# A nanobody against a death-on-curing family toxin

The nanobody covers a largely helical surface where hydrophobic side chains lie among charged and polar ones, with loops alongside. This surface belongs to a death-on-curing family toxin of a type II toxin-antitoxin system from a Candidatus Aenigmatarchaeota archaeon. All structures and outcomes here are computed, and none has been confirmed by experiment.

Target: MTSHLTFENILELNRVLINQFGDGPAEIKDIGTLEFIIDKASMAKDIYREAAILLYEINTKHPFWGGNKRTAFEAAKIFLRSNNIKIKIDYDEALKFINKMASGKITYQKTLEWIKEIVVK

Starting nanobody: QVQLVESGGGSVQAGGSLRLSCAASGTISSFYVVGWFRQAPGKEREGVAALYPGIRFAYYADSVKGRFTVSLDNAKNTVYLQMNSLKPEDTALYYCAAPKRSSLGLVDEDDYDYWGQGTQVTVSA

Structure prediction before any mutation:
Amino acid sequence: MTSHLTFENILELNRVLINQFGDGPAEIKDIGTLEFIIDKASMAKDIYREAAILLYEINTKHPFWGGNKRTAFEAAKIFLRSNNIKIKIDYDEALKFINKMASGKITYQKTLEWIKEIVVK
Amino acid sequence: QVQLVESGGGSVQAGGSLRLSCAASGTISSFYVVGWFRQAPGKEREGVAALYPGIRFAYYADSVKGRFTVSLDNAKNTVYLQMNSLKPEDTALYYCAAPKRSSLGLVDEDDYDYWGQGTQVTVSA
Repeated sequence: MTSHLTFENILELNRVLINQFGDGPAEIKDIGTLEFIIDKASMAKDIYREAAILLYEINTKHPFWGGNKRTAFEAAKIFLRSNNIKIKIDYDEALKFINKMASGKITYQKTLEWIKEIVVK
Repeated sequence: QVQLVESGGGSVQAGGSLRLSCAASGTISSFYVVGWFRQAPGKEREGVAALYPGIRFAYYADSVKGRFTVSLDNAKNTVYLQMNSLKPEDTALYYCAAPKRSSLGLVDEDDYDYWGQGTQVTVSA
């Protein structure tokens, strides 16, 4: 049985992360965009695709005024862990990857590949 | 310096219930995540459940889903692990843990920094 993050979970996650790291205003910019992303992620064919959609779409579609990169990253991590997927992350490399993704230099397919690479066997 | 203290362990027969408590010296709801772990003799420590207080989200290891529930009582500054339908394989030393606040979001959650001393749960057939 797959655990899923809700709209309210991700909304509150953005607020928590803004409060801790100061990544801009703790406000949703586009409710409809976030709702669409979550619906799309929930219909993914597997856990890795769901994580990749959360990471990619939040980071590139910017449903929030601030903290989109960090919210996307943490949402994907929490989702994977909540589904008992062990991950190991090189945070210097992850930050570079996520910055490239936000700037449009990383495709969804590359994001999916990266998600699979951080999984610990 | 944060201190975590577990309590509520004991001996029960299979099918029984126990409720474990995790108390903190600081405000427990301010942690990004509070995790429950267990370690049986001769085995590696494993995650049991996690609660993200700020986002009202919890998850469970497959072996305990439907039997264990994690919750927060803000008034008592305590996270609980309600364990129902206990089985002999649930016998272990149970710990609560939390990461440093400054490591939120960019630190591997497997690097929990604060740990309690553990409380023993023993389930007899």

Residues are numbered sequentially along each chain, without an antibody numbering scheme. Each variant is built on and compared with the parent sequence, the best design so far. Substitutions are always in the binder.

## 1. G54K, F57L and L104F

With G54K and F57L in CDR2 and L104F in CDR3, predicted affinity falls. The leucine at 57 keeps target L5 and N9 but no longer reaches I78 and S82. The lysine settles against target V16, while the new phenylalanine only grazes target F21. Binder Y32 also loses its hydrogen bond to target E74. No single substitution can be blamed.

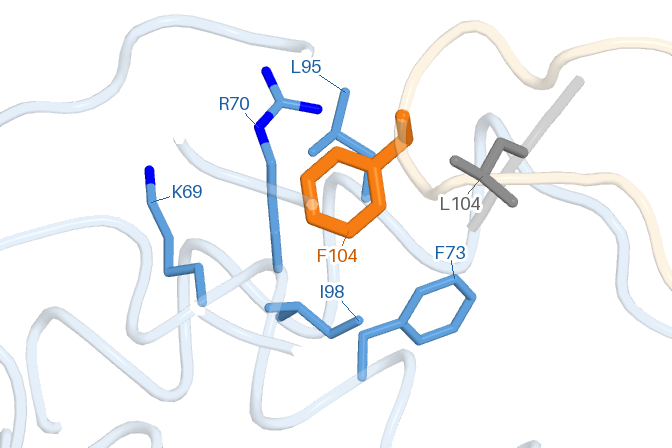
L104F with the old binder laid onto the new pose, showing the old side chain in gray, the new in orange and target residues including R70, F73 and L95 in blue. Only one of the repeated predictions is pictured each time, with dashes for its possible hydrogen bonds; some don't hold up in repeat predictions, and the text doesn't count them.

## 2. S103T

S103T in CDR3 is predicted to strengthen binding and is carried forward. Neither side chain touches the target consistently, but binder Y32 gains packing against target E74, and binder E109 forms a salt bridge with target K77. The branched threonine may act indirectly by restricting the loop's shape.

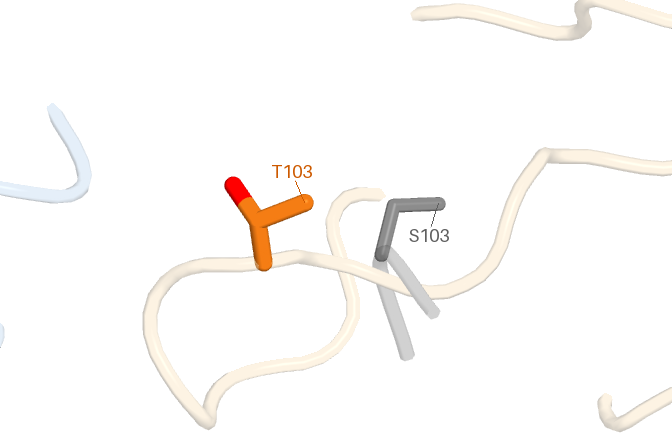
S103T with the old binder laid onto the new pose, and no target residue near enough to draw.

## 3. V107L

Predicted affinity falls sharply with V107L in CDR3. The valine rests against target F21 and E74 while its backbone hydrogen bonds to K77. With leucine, the binder cannot be placed reliably, so there are no new contacts to interpret. The longer side chain may fit poorly in this arrangement of the loop.

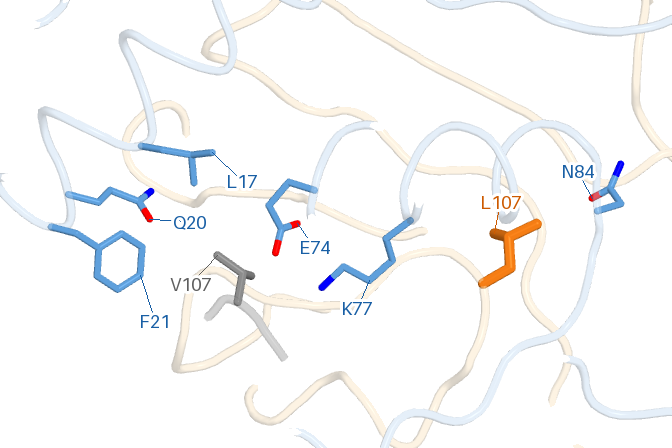
V107L laid onto the earlier design's pose, with target residues including F21, E74 and K77.

## 4. P99Q, L106G and D111E

Together, P99Q, L106G and D111E in CDR3 give higher predicted affinity, and all enter the parent sequence. The pose shifts. Position 106 gives up hydrophobic packing on target F73, Y91, A94 and L95 for a hydrogen bond between its backbone and that of target I89, which glycine's flexibility may permit. The longer acid at 111 forms salt bridges with target K77 and R81, where aspartate had no lasting contact. Position 99 has no regular partner before or after.

Elsewhere, binder S102 gains hydrogen bonds to target Q20 and E74, the backbone of binder T103 bonds to target K77, and binder V107 leaves target F21 and E74. The gain cannot be assigned to any one substitution.

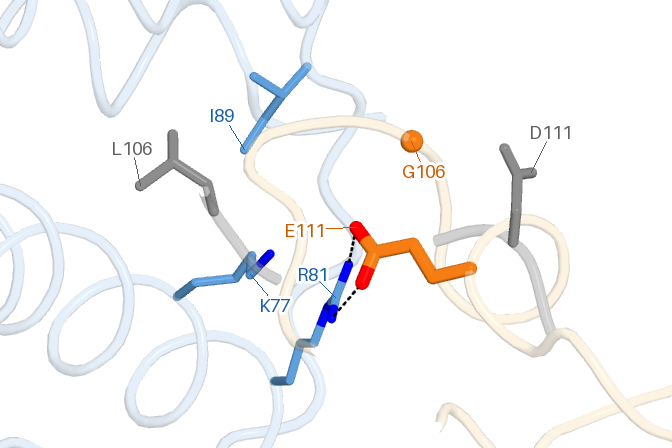
L106G and D111E with target K77, R81 and I89, the old binder laid onto the new pose.

## 5. R56K

R56K in CDR2 leaves predicted affinity about the same and is not kept. The arginine's salt bridge to target E12 disappears, and the lysine merely brushes target N9, suggesting that this ion pair contributes little.

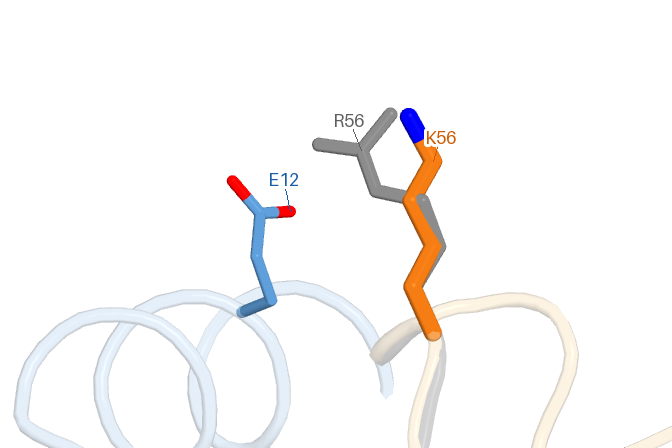
R56K beside target E12.

## 6. Y52N, Y59I and R101Y

Predicted affinity is much lower with Y52N and Y59I in CDR2 and R101Y in CDR3. The short asparagine nearly loses target I78, whereas the isoleucine retains target R81 and S82. Tyrosine at 101 still lies against target Q20 but lacks the arginine's hydrogen bond to its backbone. The backbone bonds from binder T103 and G106 to target K77 and I89 also go, so several causes are possible.

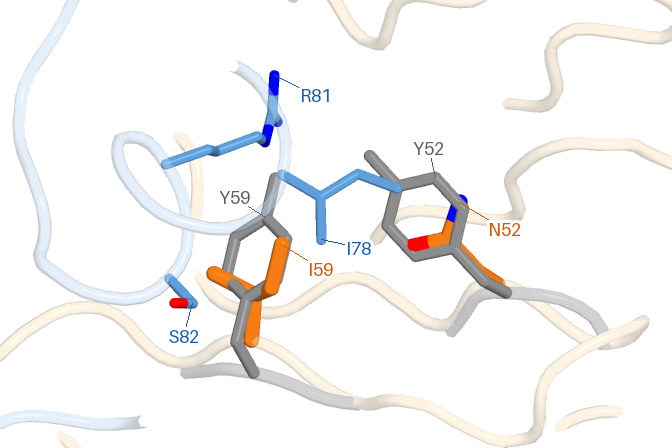
Y59I and Y52N with target I78, R81 and S82.

## 7. Y52K

On its own, Y52K is predicted to weaken binding greatly. Lysine still contacts target I78, yet binder R101, T103 and G106 lose their hydrogen bonds to target Q20, K77 and I89. The previous variant suffers similar losses, so the aromatic ring in CDR2 may help support the position of CDR3.

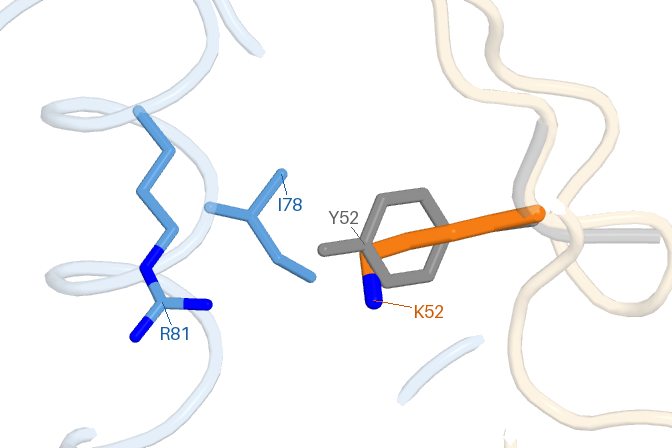
Y52K with target I78 and R81.

## 8. Y59D, S102H and G106W

Combining Y59D in CDR2 with S102H and G106W in CDR3 makes predicted affinity fall steeply. The aspartate keeps target S82 but loses R81, and the histidine lacks the serine's hydrogen bond to target E74. Tryptophan lies against target R81 and I87, while the backbone bond to I89 is gone. The added packing apparently cannot offset the combined losses.

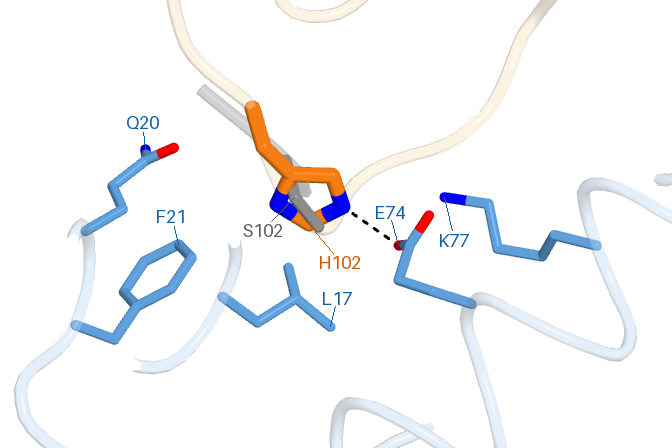
S102H among target residues including Q20, F21 and E74.

## 9. I55N, L104W and G106Y

The variant carrying I55N in CDR2 and L104W and G106Y in CDR3 has far lower predicted affinity. In the parent sequence, I55 sits against target E12 and L13, L104 meets target F73 and Y91, and G106 pairs with the target backbone at I89. The variant has no dependable pose, so contacts cannot tell us whether lost hydrophobicity or added bulk is responsible.

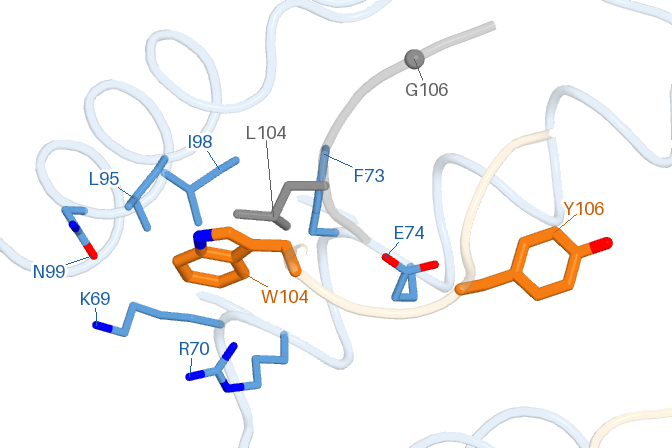
L104W and G106Y with target residues including F73, E74 and L95.

## 10. Y32T

Y32T in CDR1 brings a large fall in predicted affinity. The tyrosine covers target L13, V16 and L17 and hydrogen bonds to E74, a natural job for a ring carrying a hydroxyl. Threonine is probably too short for this and only skims target Q20. Binder T103 and G106 again lose their backbone bonds.

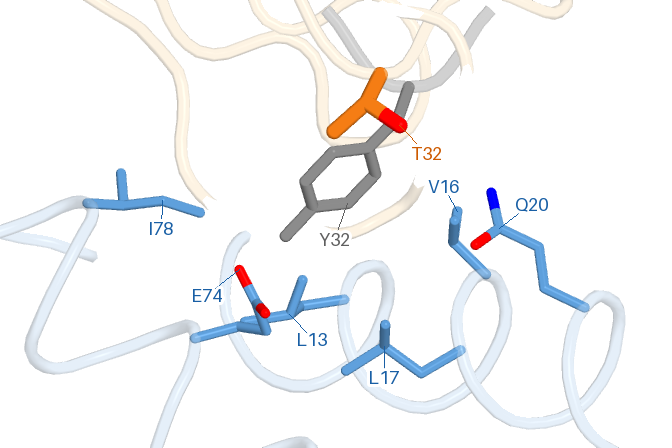
Y32T with target residues including L13, V16, L17 and E74.

## 11. F57M

Predicted affinity is lower with F57M in CDR2. Methionine holds on to target L5 and I78 but loses N9 and S82. Leucine also covered only part of this patch, which suggests that it takes the broad phenyl ring to span it.

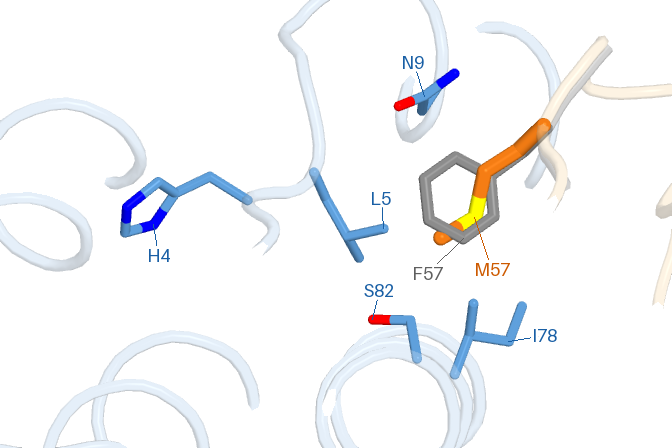
F57M with target H4, L5, N9, I78 and S82.

## 12. V107S

With V107S in CDR3, predicted affinity rises, and the serine joins the parent sequence. In the shifted pose the valine leans on target K88, whereas serine has only light contact with target R81 and I87. Binder D62 gains packing on target N84, and binder S102 loses its hydrogen bond to target E74. These contacts do not readily explain the gain, though a small polar residue may suit the rearranged loop.

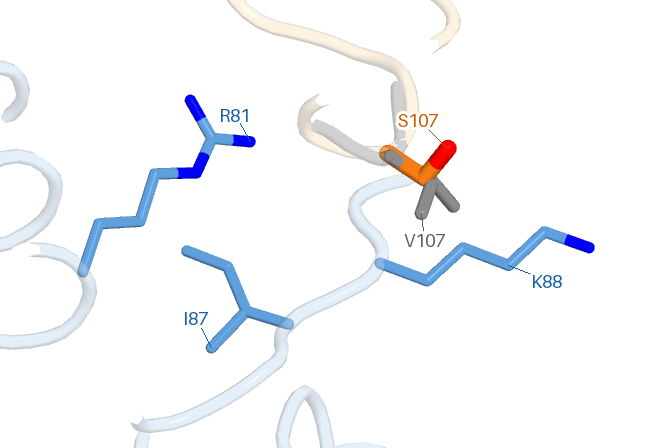
V107S with target R81, I87 and K88.

## 13. Y32W, S102D and D108G

Y32W in CDR1, with S102D and D108G in CDR3, is predicted to weaken binding. The pose moves, and tryptophan keeps target L13 and V16 and adds I78, but loses L17 and E74. The aspartate at 102 disengages from target Q20 and E74, perhaps repelled by the latter. Glycine at 108 replaces a salt bridge to target R81 with a backbone hydrogen bond, while binder D110 takes up the ion pairing. The individual effects cannot be separated.

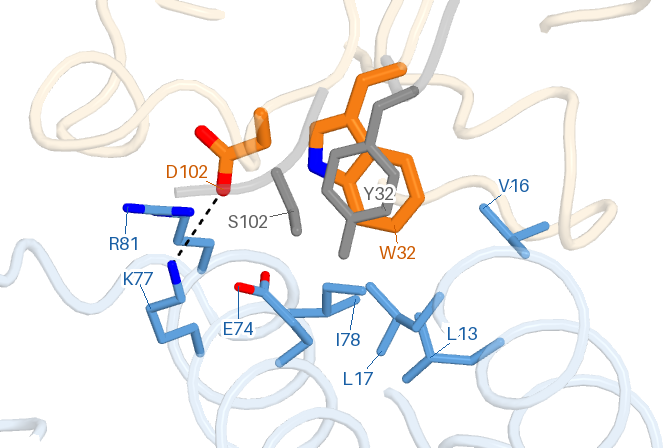
Y32W and S102D with target residues including L13, V16, E74 and I78.

## 14. R56G

Predicted affinity hardly changes with R56G in CDR2, and the parent sequence stays as it is. The salt bridge to target E12 is lost, and binder I55 exchanges its backbone hydrogen bond to target N9 for packing. As with lysine, the salt bridge looks dispensable.

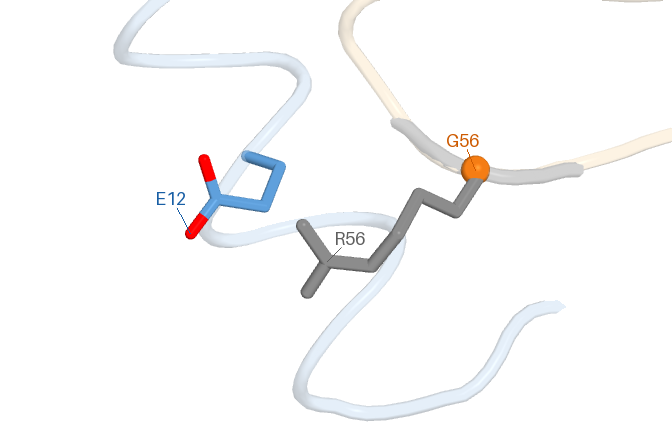
R56G beside target E12.

## 15. K100R

K100R in CDR3 leaves predicted affinity essentially unchanged and is not adopted. Both side chains make only glancing contact with target Q20, so swapping one positive charge for another probably alters little.

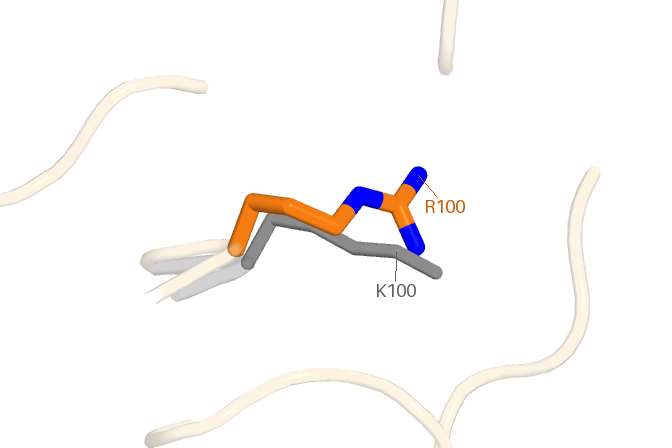
K100R, with no target residue close enough to be shown.

## The final design and what the target wants

The best design is variant 12, which carries P99Q, S103T, L106G, V107S and D111E, all in CDR3. Its predicted affinity is far higher than that of the starting nanobody, and its interface is modelled with confidence.

Final nanobody: QVQLVESGGGSVQAGGSLRLSCAASGTISSFYVVGWFRQAPGKEREGVAALYPGIRFAYYADSVKGRFTVSLDNAKNTVYLQMNSLKPEDTALYYCAAQKRSTLGGSDEDEYDYWGQGTQVTVSA

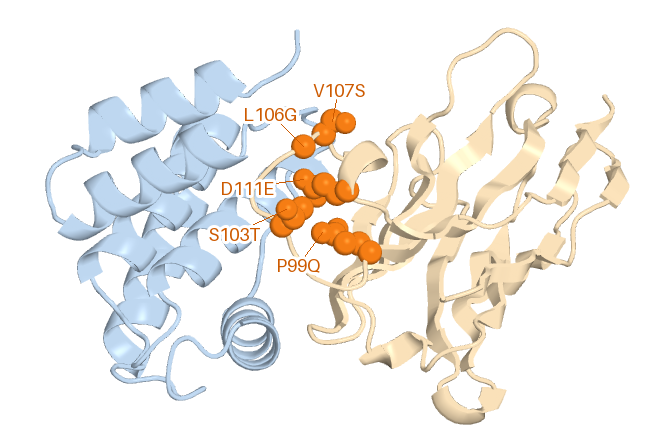
The whole final complex, with the target in pale blue, the binder in pale orange and side chains that differ from the start as orange spheres.

The predictions favor aromatic residues over the target's hydrophobic patches. Tyrosine at binder position 32 covers target L13, V16 and L17 and bonds to E74, tyrosine at 52 rests on target I78, and phenylalanine at 57 spans target L5, N9, I78 and S82. Every single substitution tried at these positions lowers predicted affinity.

In CDR3, they favor threonine at 103 and, in the final pose, a small serine at 107. The favored loop also has leucine at 104 against target F73, Y91 and L95, glycine at 106 along the backbone of target I89, and acids at 108 and 111 facing the basic patch of target K77 and R81, although the evidence for these comes from combined substitutions. Binder positions 56 and 100 tolerate the changes tried. The predictions argue against removing the aromatic rings at 32, 52 and 57 and, less certainly, against adding bulk at 104, 106 or 107.